Researcher: A proline sits on a helix of the target, an NlpC/P60 domain-containing protein from Chromobacteriaceae, where two loops of a nanobody meet it.

The target sequence is: MHATSEQINHMLALADAAGLHEACGVVLDSGRVYPCRNRSLLPAEYFELDPVDYAAAEQLGRVAGIWHSHPHGSAEPSWVDRAMCERTRLPWHIVSPGGGDYRYLEPSGWQAPLLGRPYCYGVFDCWELVRDWYRQERGMVLSRPPAAGEAGWSERGCNVIHDAATAMGFARHDGEPQAGDLAVFQMQSAVPNHLAVWLGDGRILHHLRDRPSETHVYGGYWARCMTGFWRYQG

The starting nanobody is: EVQLVESGGGLVQPGRSLTLSCAASGFTDSSRGMGWYRQAPGKQRELVAAIAVGGTVYADSVKGRFTISRDNAKNSIYLQMNSLRPEDTALYYCARFKLSAGLWDFVWGQGTQVTVSS

The predicted pose of the binder on its target:
Amino acid sequence: MHATSEQINHMLALADAAGLHEACGVVLDSGRVYPCRNRSLLPAEYFELDPVDYAAAEQLGRVAGIWHSHPHGSAEPSWVDRAMCERTRLPWHIVSPGGGDYRYLEPSGWQAPLLGRPYCYGVFDCWELVRDWYRQERGMVLSRPPAAGEAGWSERGCNVIHDAATAMGFARHDGEPQAGDLAVFQMQSAVPNHLAVWLGDGRILHHLRDRPSETHVYGGYWARCMTGFWRYQG
Amino acid sequence: EVQLVESGGGLVQPGRSLTLSCAASGFTDSSRGMGWYRQAPGKQRELVAAIAVGGTVYADSVKGRFTISRDNAKNSIYLQMNSLRPEDTALYYCARFKLSAGLWDFVWGQGTQVTVSS
């Protein structure tokens, strides 16, 4: 349900109090706007609901929605906001204090286009792109691999790509690649740290950190970084 | 991969005490919230208690009787349950959670049964 004017004004007051940081919290089934402390390490750009504040809110009622602020710019939902609304399966309320702006989202089955995604670890990254390609192109829902922990796992020497590919149902393939195979790369790293979807026409679809998702023609640099192809077994 | 293993459940008489334990293994992040939830037959899973860096919270039905604690050295949380009542009968789950735009994550244990019955 869309927020009432009273609820929106409450969210805006909390957002004003948070200054340059994102304010956030939940909306209870009673209609109560409940603030949660933002525990994100980058609170000007992201939010993370304090777990104890969230649990306290559950004590008072059922969580019926998520809210947060955009301290800069408009309340227009980002692709990350839209994707996370789908993942939480809850309505989202977004406010921007500069203009008194409000936007409402609810889960609708939306999936971001495969190209042009902003990078956001855990939401839009190389393996979420693989999962979305398979959903869109093959009608398949691949298992999400177990969380590897915090971002930066490859810099710590953690080799999680092979475990993730295995968890999604892939195994090493030594023959000619075909559309849907994973190309696994090791890019200036002690361990494999990147994967792409082989498109079957000499192109890869992938999502590098700090870049939009995109296609590239396979060869040159990519061939030098290649460690192998993996094929879905299921 | 993080795994949560609960222990300490059992059958006890009303008014008695029980301590539940939950050990977390695998890759851990001490900033995450942890807690105990319970589910009685035919009911929704409900919060019992939660603990994080910012403090603790308890369900009203258990305040004053139950205490959550955390041992970071053992990567474990505990639930001390005193003055148990028949309505505390449930399957008790340990949970670990982080609630961010990039990671909306609840990890659950298998649960440990607590039965309070004369």
């Amino acid at each position: 349900m869309h927020a009432t004017s009273e609820q929106i004004n409450h969210m805006l007051a909390l957002a004003d109090a948070a200054g340059l940081h994102e304010a956030c919290g939940v909306v209870l089934d009673s209609g109560r706007v409940y603030p949660c402390r933002n525990r994100s390490l980058l609170p000007a750009e992201y939010f993370e609901l304090d777990p104890v504040d969230y649990a306290a809110a559950e004590q008072l009622g059922r969580v019926a929605g998520i809210w947060h602020s955009h301290p800069h710019g408009s309340a227009e939902p980002s692709w990350v906001d839209r994707a996370m609304c789908e993942r939480t399966r809850l309505p989202w309320h977004i406010v921007s204090p500069g203009g008194g702006d409000y936007r409402y989202l609810e889960p609708s089955g939306w999936q971001a286009p495969l190209l042009g995604r902003p990078y956001c670890y855990g939401v839009f990254d190389c393996w979420e792109l693989v999962r979305d390609w398979y959903r869109q192109e093959r009608g398949m829902v691949l298992s999400r691999p177990p969380a590897a922990g915090e971002a930066g796992w490859s810099e710590r020497g953690c080799n999680v790509i092979h475990d993730a590919a295995t968890a999604m149902g892939f195994a090493r393939h030594d023959g000619e690649p075909q559309a849907g195979d994973l190309a696994v790369f090791q890019m200036q790293s002690a361990v494999p740290n990147h994967l792409a979807v082989w498109l079957g026409d000499g192109r890869i679809l992938h999502h590098l950190r700090d870049r939009p998702s995109e296609t590239h023609v396979y060869g040159g640099y990519w061939a030098r970084c290649m460690t192998g192809f993996w094929r879905y077994q299921g | 991969e993080v795994q949560l293993v609960e222990s300490g459940g059992g059958l006890v008489q009303p008014g008695r005490s029980l301590t539940l334990s939950c050990a977390a293994s695998g890759f851990t992040d001490s900033s995450r919230g942890m807690g105990w939830y319970r589910q009685a037959p035919g009911k929704q899973r409900e919060l019992v208690a939660a603990i994080a860096v910012g403090g603790t919270v308890y369900a009203d039905s258990v305040k004053g009787r139950f205490t959550i604690s955390r041992d970071n050295a053992k990567n474990s949380i505990y639930l001390q349950m005193n003055s148990l009542r028949p309505e505390d009968t449930a399957l008790y789950y340990c949970a670990r959670f982080k609630l961010s735009a990039g990671l909306w994550d609840f990890v659950w244990g298998q649960g440990t049964q607590v039965t309070v019955s004369s």

Modeller: Every structure and binding change here is a computational prediction, not an observation. Swaps always refer to the nanobody.

Researcher: The first round is F97L/G102R, in CDR3. F97 rests against that proline, target P51, while G102 only skims target R87 and C120 through V123. What happens?

Modeller: Predicted binding is stronger, making this the incumbent, the design to beat. R102 lies against target Y46 and C120, whereas L97 hardly reaches P51. The arginine's added contact may outweigh that loss, though this round cannot separate the swaps.

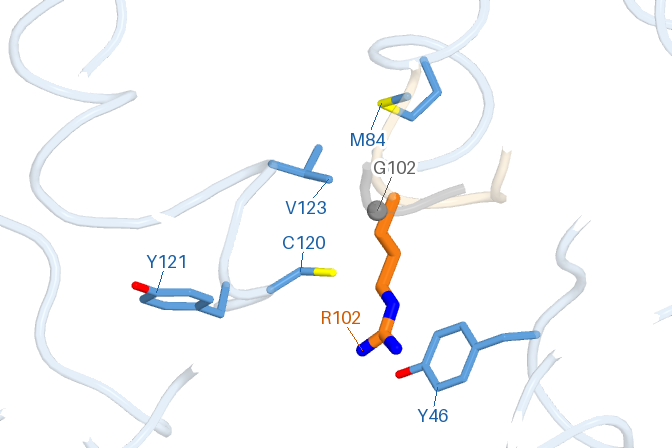
G102R near target Y46, M84, C120 and V123, with the old residue gray, the new orange and the target blue. Here and below, any dashes link polar atoms that lie close in one sampled model; the text follows the consensus of the predictions, so the two can differ.

Researcher: What about S100V/L103F in CDR3? S100 contacts target E48, and L103 brushes target M84.

Modeller: The pair comes out behind in the prediction. The nanobody shifts, putting V100 against target L49 and F103 against P146. Its Y37 loses a hydrogen bond to target E58, and its K98 a salt bridge to E48. The new nonpolar contacts apparently fail to compensate.

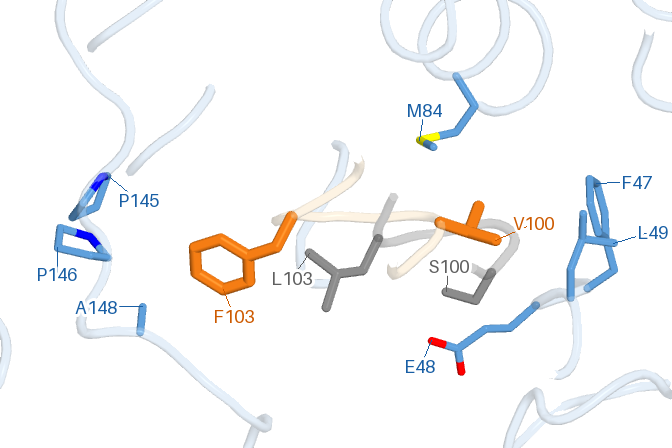
S100V/L103F with target E48, L49, M84 and P146.

Researcher: In CDR2, G54 grazes target R37 and R39, and T56 grazes V52. How does G54F/T56S fare?

Modeller: It is predicted to bind more weakly, so the incumbent stays. F54 settles against target R39, and S56 remains at the fringe of V52. These contacts do not explain the decline.

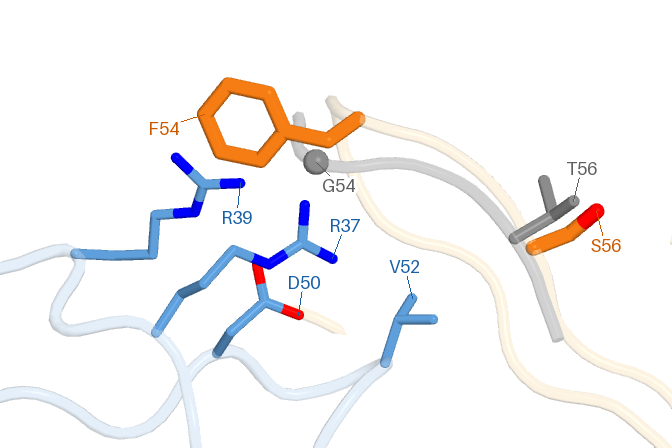
G54F/T56S beside target R37, R39, D50 and V52.

Researcher: And G33Y, where the CDR1 glycine just reaches target P51?

Modeller: Predicted binding is far weaker, and no reliable bound arrangement emerges. There is probably too little room for a ring beside the proline, or the loop may need glycine's flexibility.

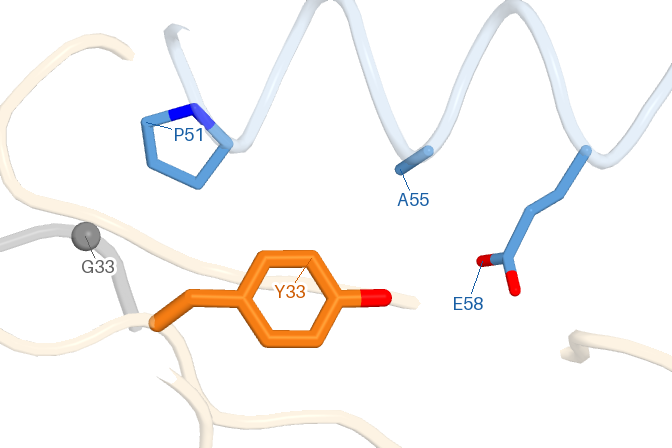
G33Y with target P51, A55 and E58.

Researcher: T56I/R102G changes the threonine skimming target V52 and the arginine against target Y46 and C120. What follows?

Modeller: The combination is predicted to be harmful. I56 still scarcely meets V52, G102 makes only glancing contacts, and the bonds from nanobody Y37 and K98 to target E58 and E48 disappear. Removing the arginine's packing is the likelier cause.

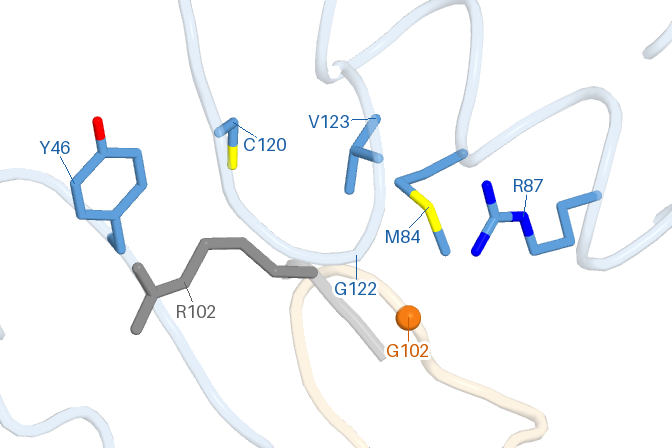
R102G amid target Y46, M84, R87, C120 and V123.

Researcher: How about G33A/R102K, replacing the glycine near target P51 and that same arginine on Y46 and C120?

Modeller: It comes out far behind in the prediction, without a trustworthy placement on the target. Lysine keeps the charge, so I suspect even a methyl group is unwelcome at position 33, but either swap could be responsible.

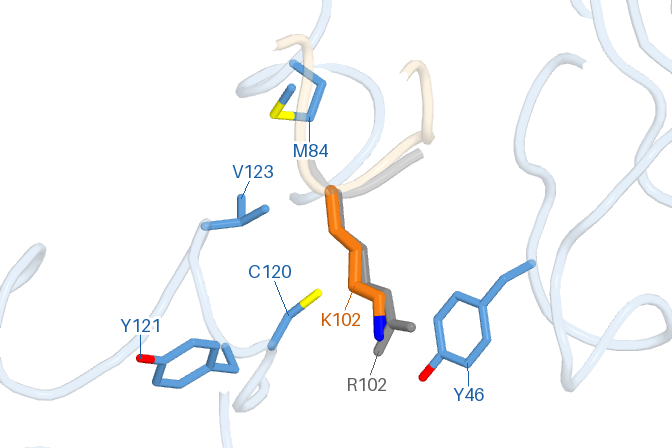
R102K with target Y46, M84, C120 and V123.

Researcher: The incumbent's L97 makes only faint contact with target P51. What does L97F do?

Modeller: It is predicted to bind far more tightly and becomes the incumbent, retaining R102. F97 presses against P51, and nanobody Y37, V57 and A101 gain packing on target E58, A55 and Y46, respectively. A flat aromatic face probably fits the proline ring better than branched leucine does. This also suggests that G102R carried the first round.

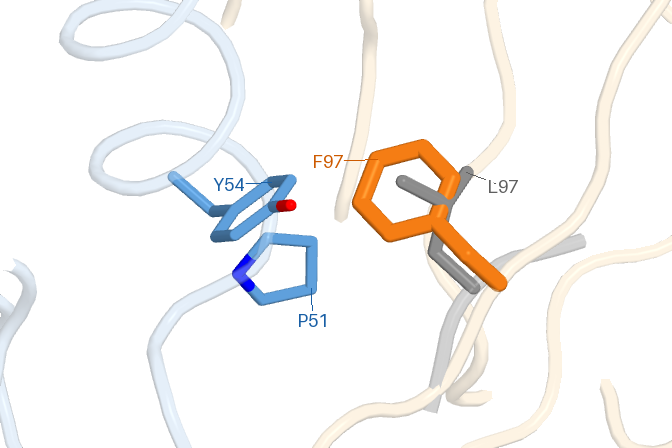
L97F beside target P51 and Y54.

Researcher: In CDR3, L99 nestles against target L49 and Y54, with a backbone hydrogen bond to L49. What of L99M?

Modeller: The swap is predicted to be harmless but about neutral, so leucine stays. Methionine keeps the same contacts, plausibly because it is similarly sized and nonpolar, and the hydrogen bond needs only the backbone.

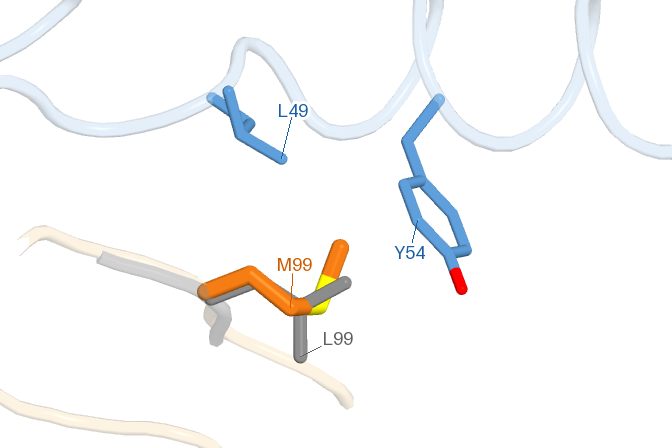
L99M with target L49 and Y54.

Researcher: Take R102Q/F106I, also in CDR3. R102 now touches target Y46, C120 and V123, while F106 leans on target Y54.

Modeller: Predicted binding is weaker. Q102 keeps the arginine's partners, but I106 finds no lasting contact. Losing the aromatic pairing with Y54 may explain it, although the missing positive charge could matter too.

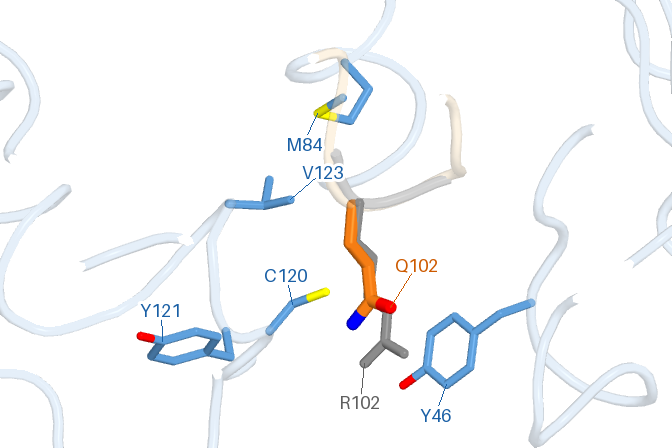
R102Q near target Y46, C120 and V123.

Researcher: What about G54S/A101S? G54 lightly touches target R37, R39, D50 and V52. A101 sits against target Y46 and F47, bonding backbone to backbone with F47.

Modeller: This pair comes out ahead in the prediction and is the new incumbent. S54 hydrogen-bonds to target D50. S101 no longer packs against Y46, but keeps its F47 contacts and adds a hydrogen bond to that residue's backbone. Small hydroxyls seem to reach polar partners without crowding, though neither swap can be credited alone.

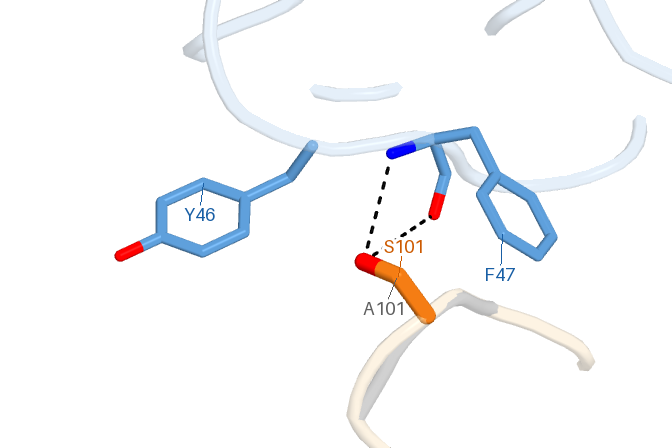
A101S beside target Y46 and F47.

Researcher: In CDR3, K98 lies along target E48 and L103 grazes M84. How does K98G/L103E compare?

Modeller: It is predicted to bind more weakly. G98 has no stable partner, and E103 remains marginal at M84. Dropping a positive charge and adding a negative one probably suits this acidic stretch of the target poorly, and glycine may loosen the loop.

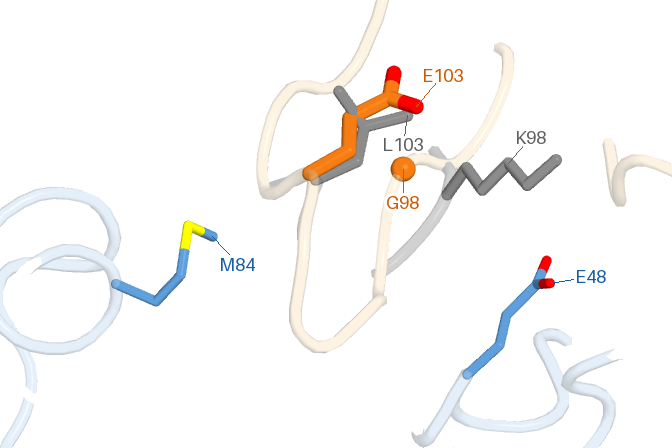
K98G/L103E with target E48 and M84.

Researcher: And G33L/R102M, at the glycine bordering target P51 and the arginine contacting target Y46 and C120?

Modeller: Predicted binding is much weaker. Yet L33 packs against P51, M102 keeps both partners, and nanobody F97 gains target Y54, so the contacts offer no explanation. Every replacement of G33 so far accompanies a large predicted loss, which suggests the loop's shape depends on glycine.

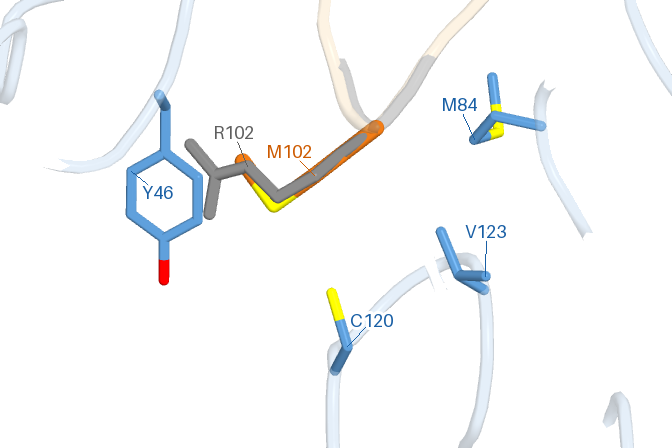
R102M among target Y46, M84, C120 and V123.

Researcher: S101L/F106L alters the serine bonded to target F47 and the ring on target Y54. What is the result?

Modeller: The pair is predicted to be very harmful. L101 loses the hydrogen bonds to F47, and L106 holds no steady contact. The nanobody moves, separating its Y37 from target E58 and its A52 from P51. Leucine may be too bulky at 101, where the backbones meet, and a poor substitute for the ring at 106.

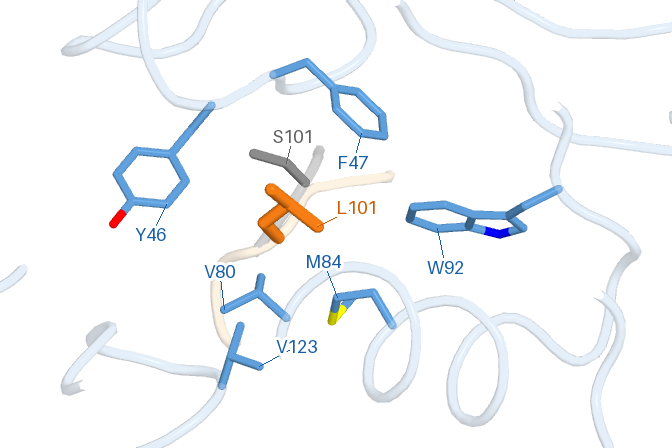
S101L with target Y46, F47, M84 and V123.

Researcher: In CDR2, A50 brushes target A55, and S54 bonds to target D50. What does A50W/S54M give?

Modeller: It falls far behind in the prediction, with no dependable pose to inspect. Tryptophan may crowd the target helix, and methionine cannot donate serine's hydrogen bond.

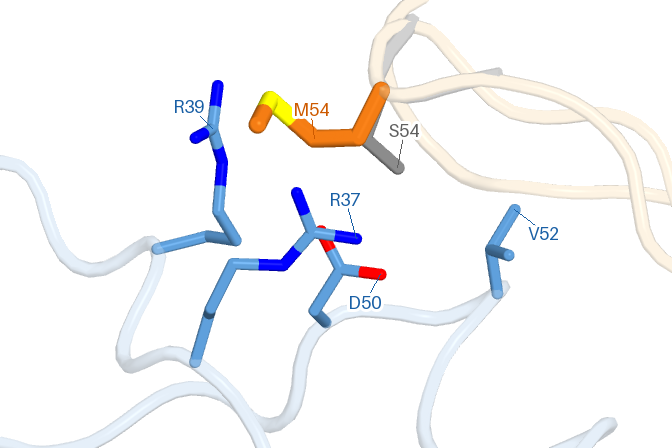
S54M, overlaid on the incumbent's pose, with target R37, R39, D50 and V52.

Researcher: Consider S31Y/G55W. S31 in CDR1 skims target E48 and P51, and G55 in CDR2 skims V52.

Modeller: The variant is predicted to bind far more weakly. Y31 only grazes target R39 and P51, while W55 rests on R37 and V52. Nanobody S54 loses its bond to target D50, and Y37 its packing on E58. The added bulk probably disturbs better contacts nearby.

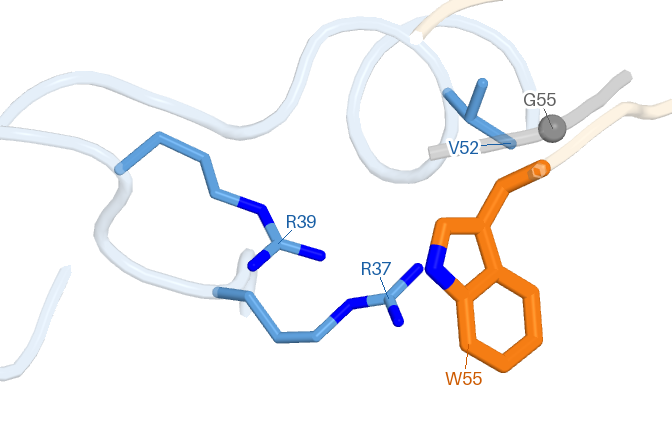
G55W beside target R37, R39 and V52.

Researcher: Which design is best overall?

Modeller: The one carrying G54S/A101S/G102R. Its predicted binding is far stronger than the start's, with a confidently modelled interface.

Its sequence is: EVQLVESGGGLVQPGRSLTLSCAASGFTDSSRGMGWYRQAPGKQRELVAAIAVSGTVYADSVKGRFTISRDNAKNSIYLQMNSLRPEDTALYYCARFKLSSRLWDFVWGQGTQVTVSS

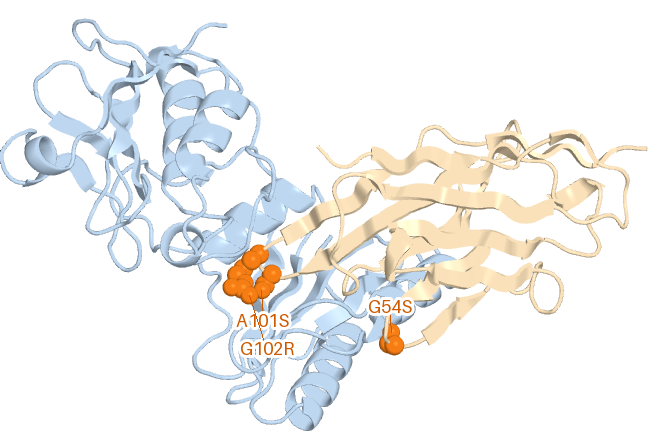
The whole complex, target pale blue and nanobody pale orange, with the G54S/A101S/G102R side chains as orange spheres.

Researcher: What does this target want from a binder?

Modeller: The predictions favor a CDR3 whose backbone pairs with target F47 and L49, using leucine or methionine at 99 and a small residue, such as serine, at 101. They favor an aromatic ring at 97 on target P51, and probably another at 106 on Y54, lysine at 98 beside E48 and arginine at 102 against Y46 and C120. Nanobody W104, never varied, covers target L49, I66 and T88. Outside CDR3, S54 hydrogen-bonds to target D50, and framework Y37 and D60 to target E58 and Q59.

The predictions argue against replacing nanobody G33, loading CDR2 or position 101 with bulky side chains, or trading existing hydrogen bonds for extra nonpolar contact.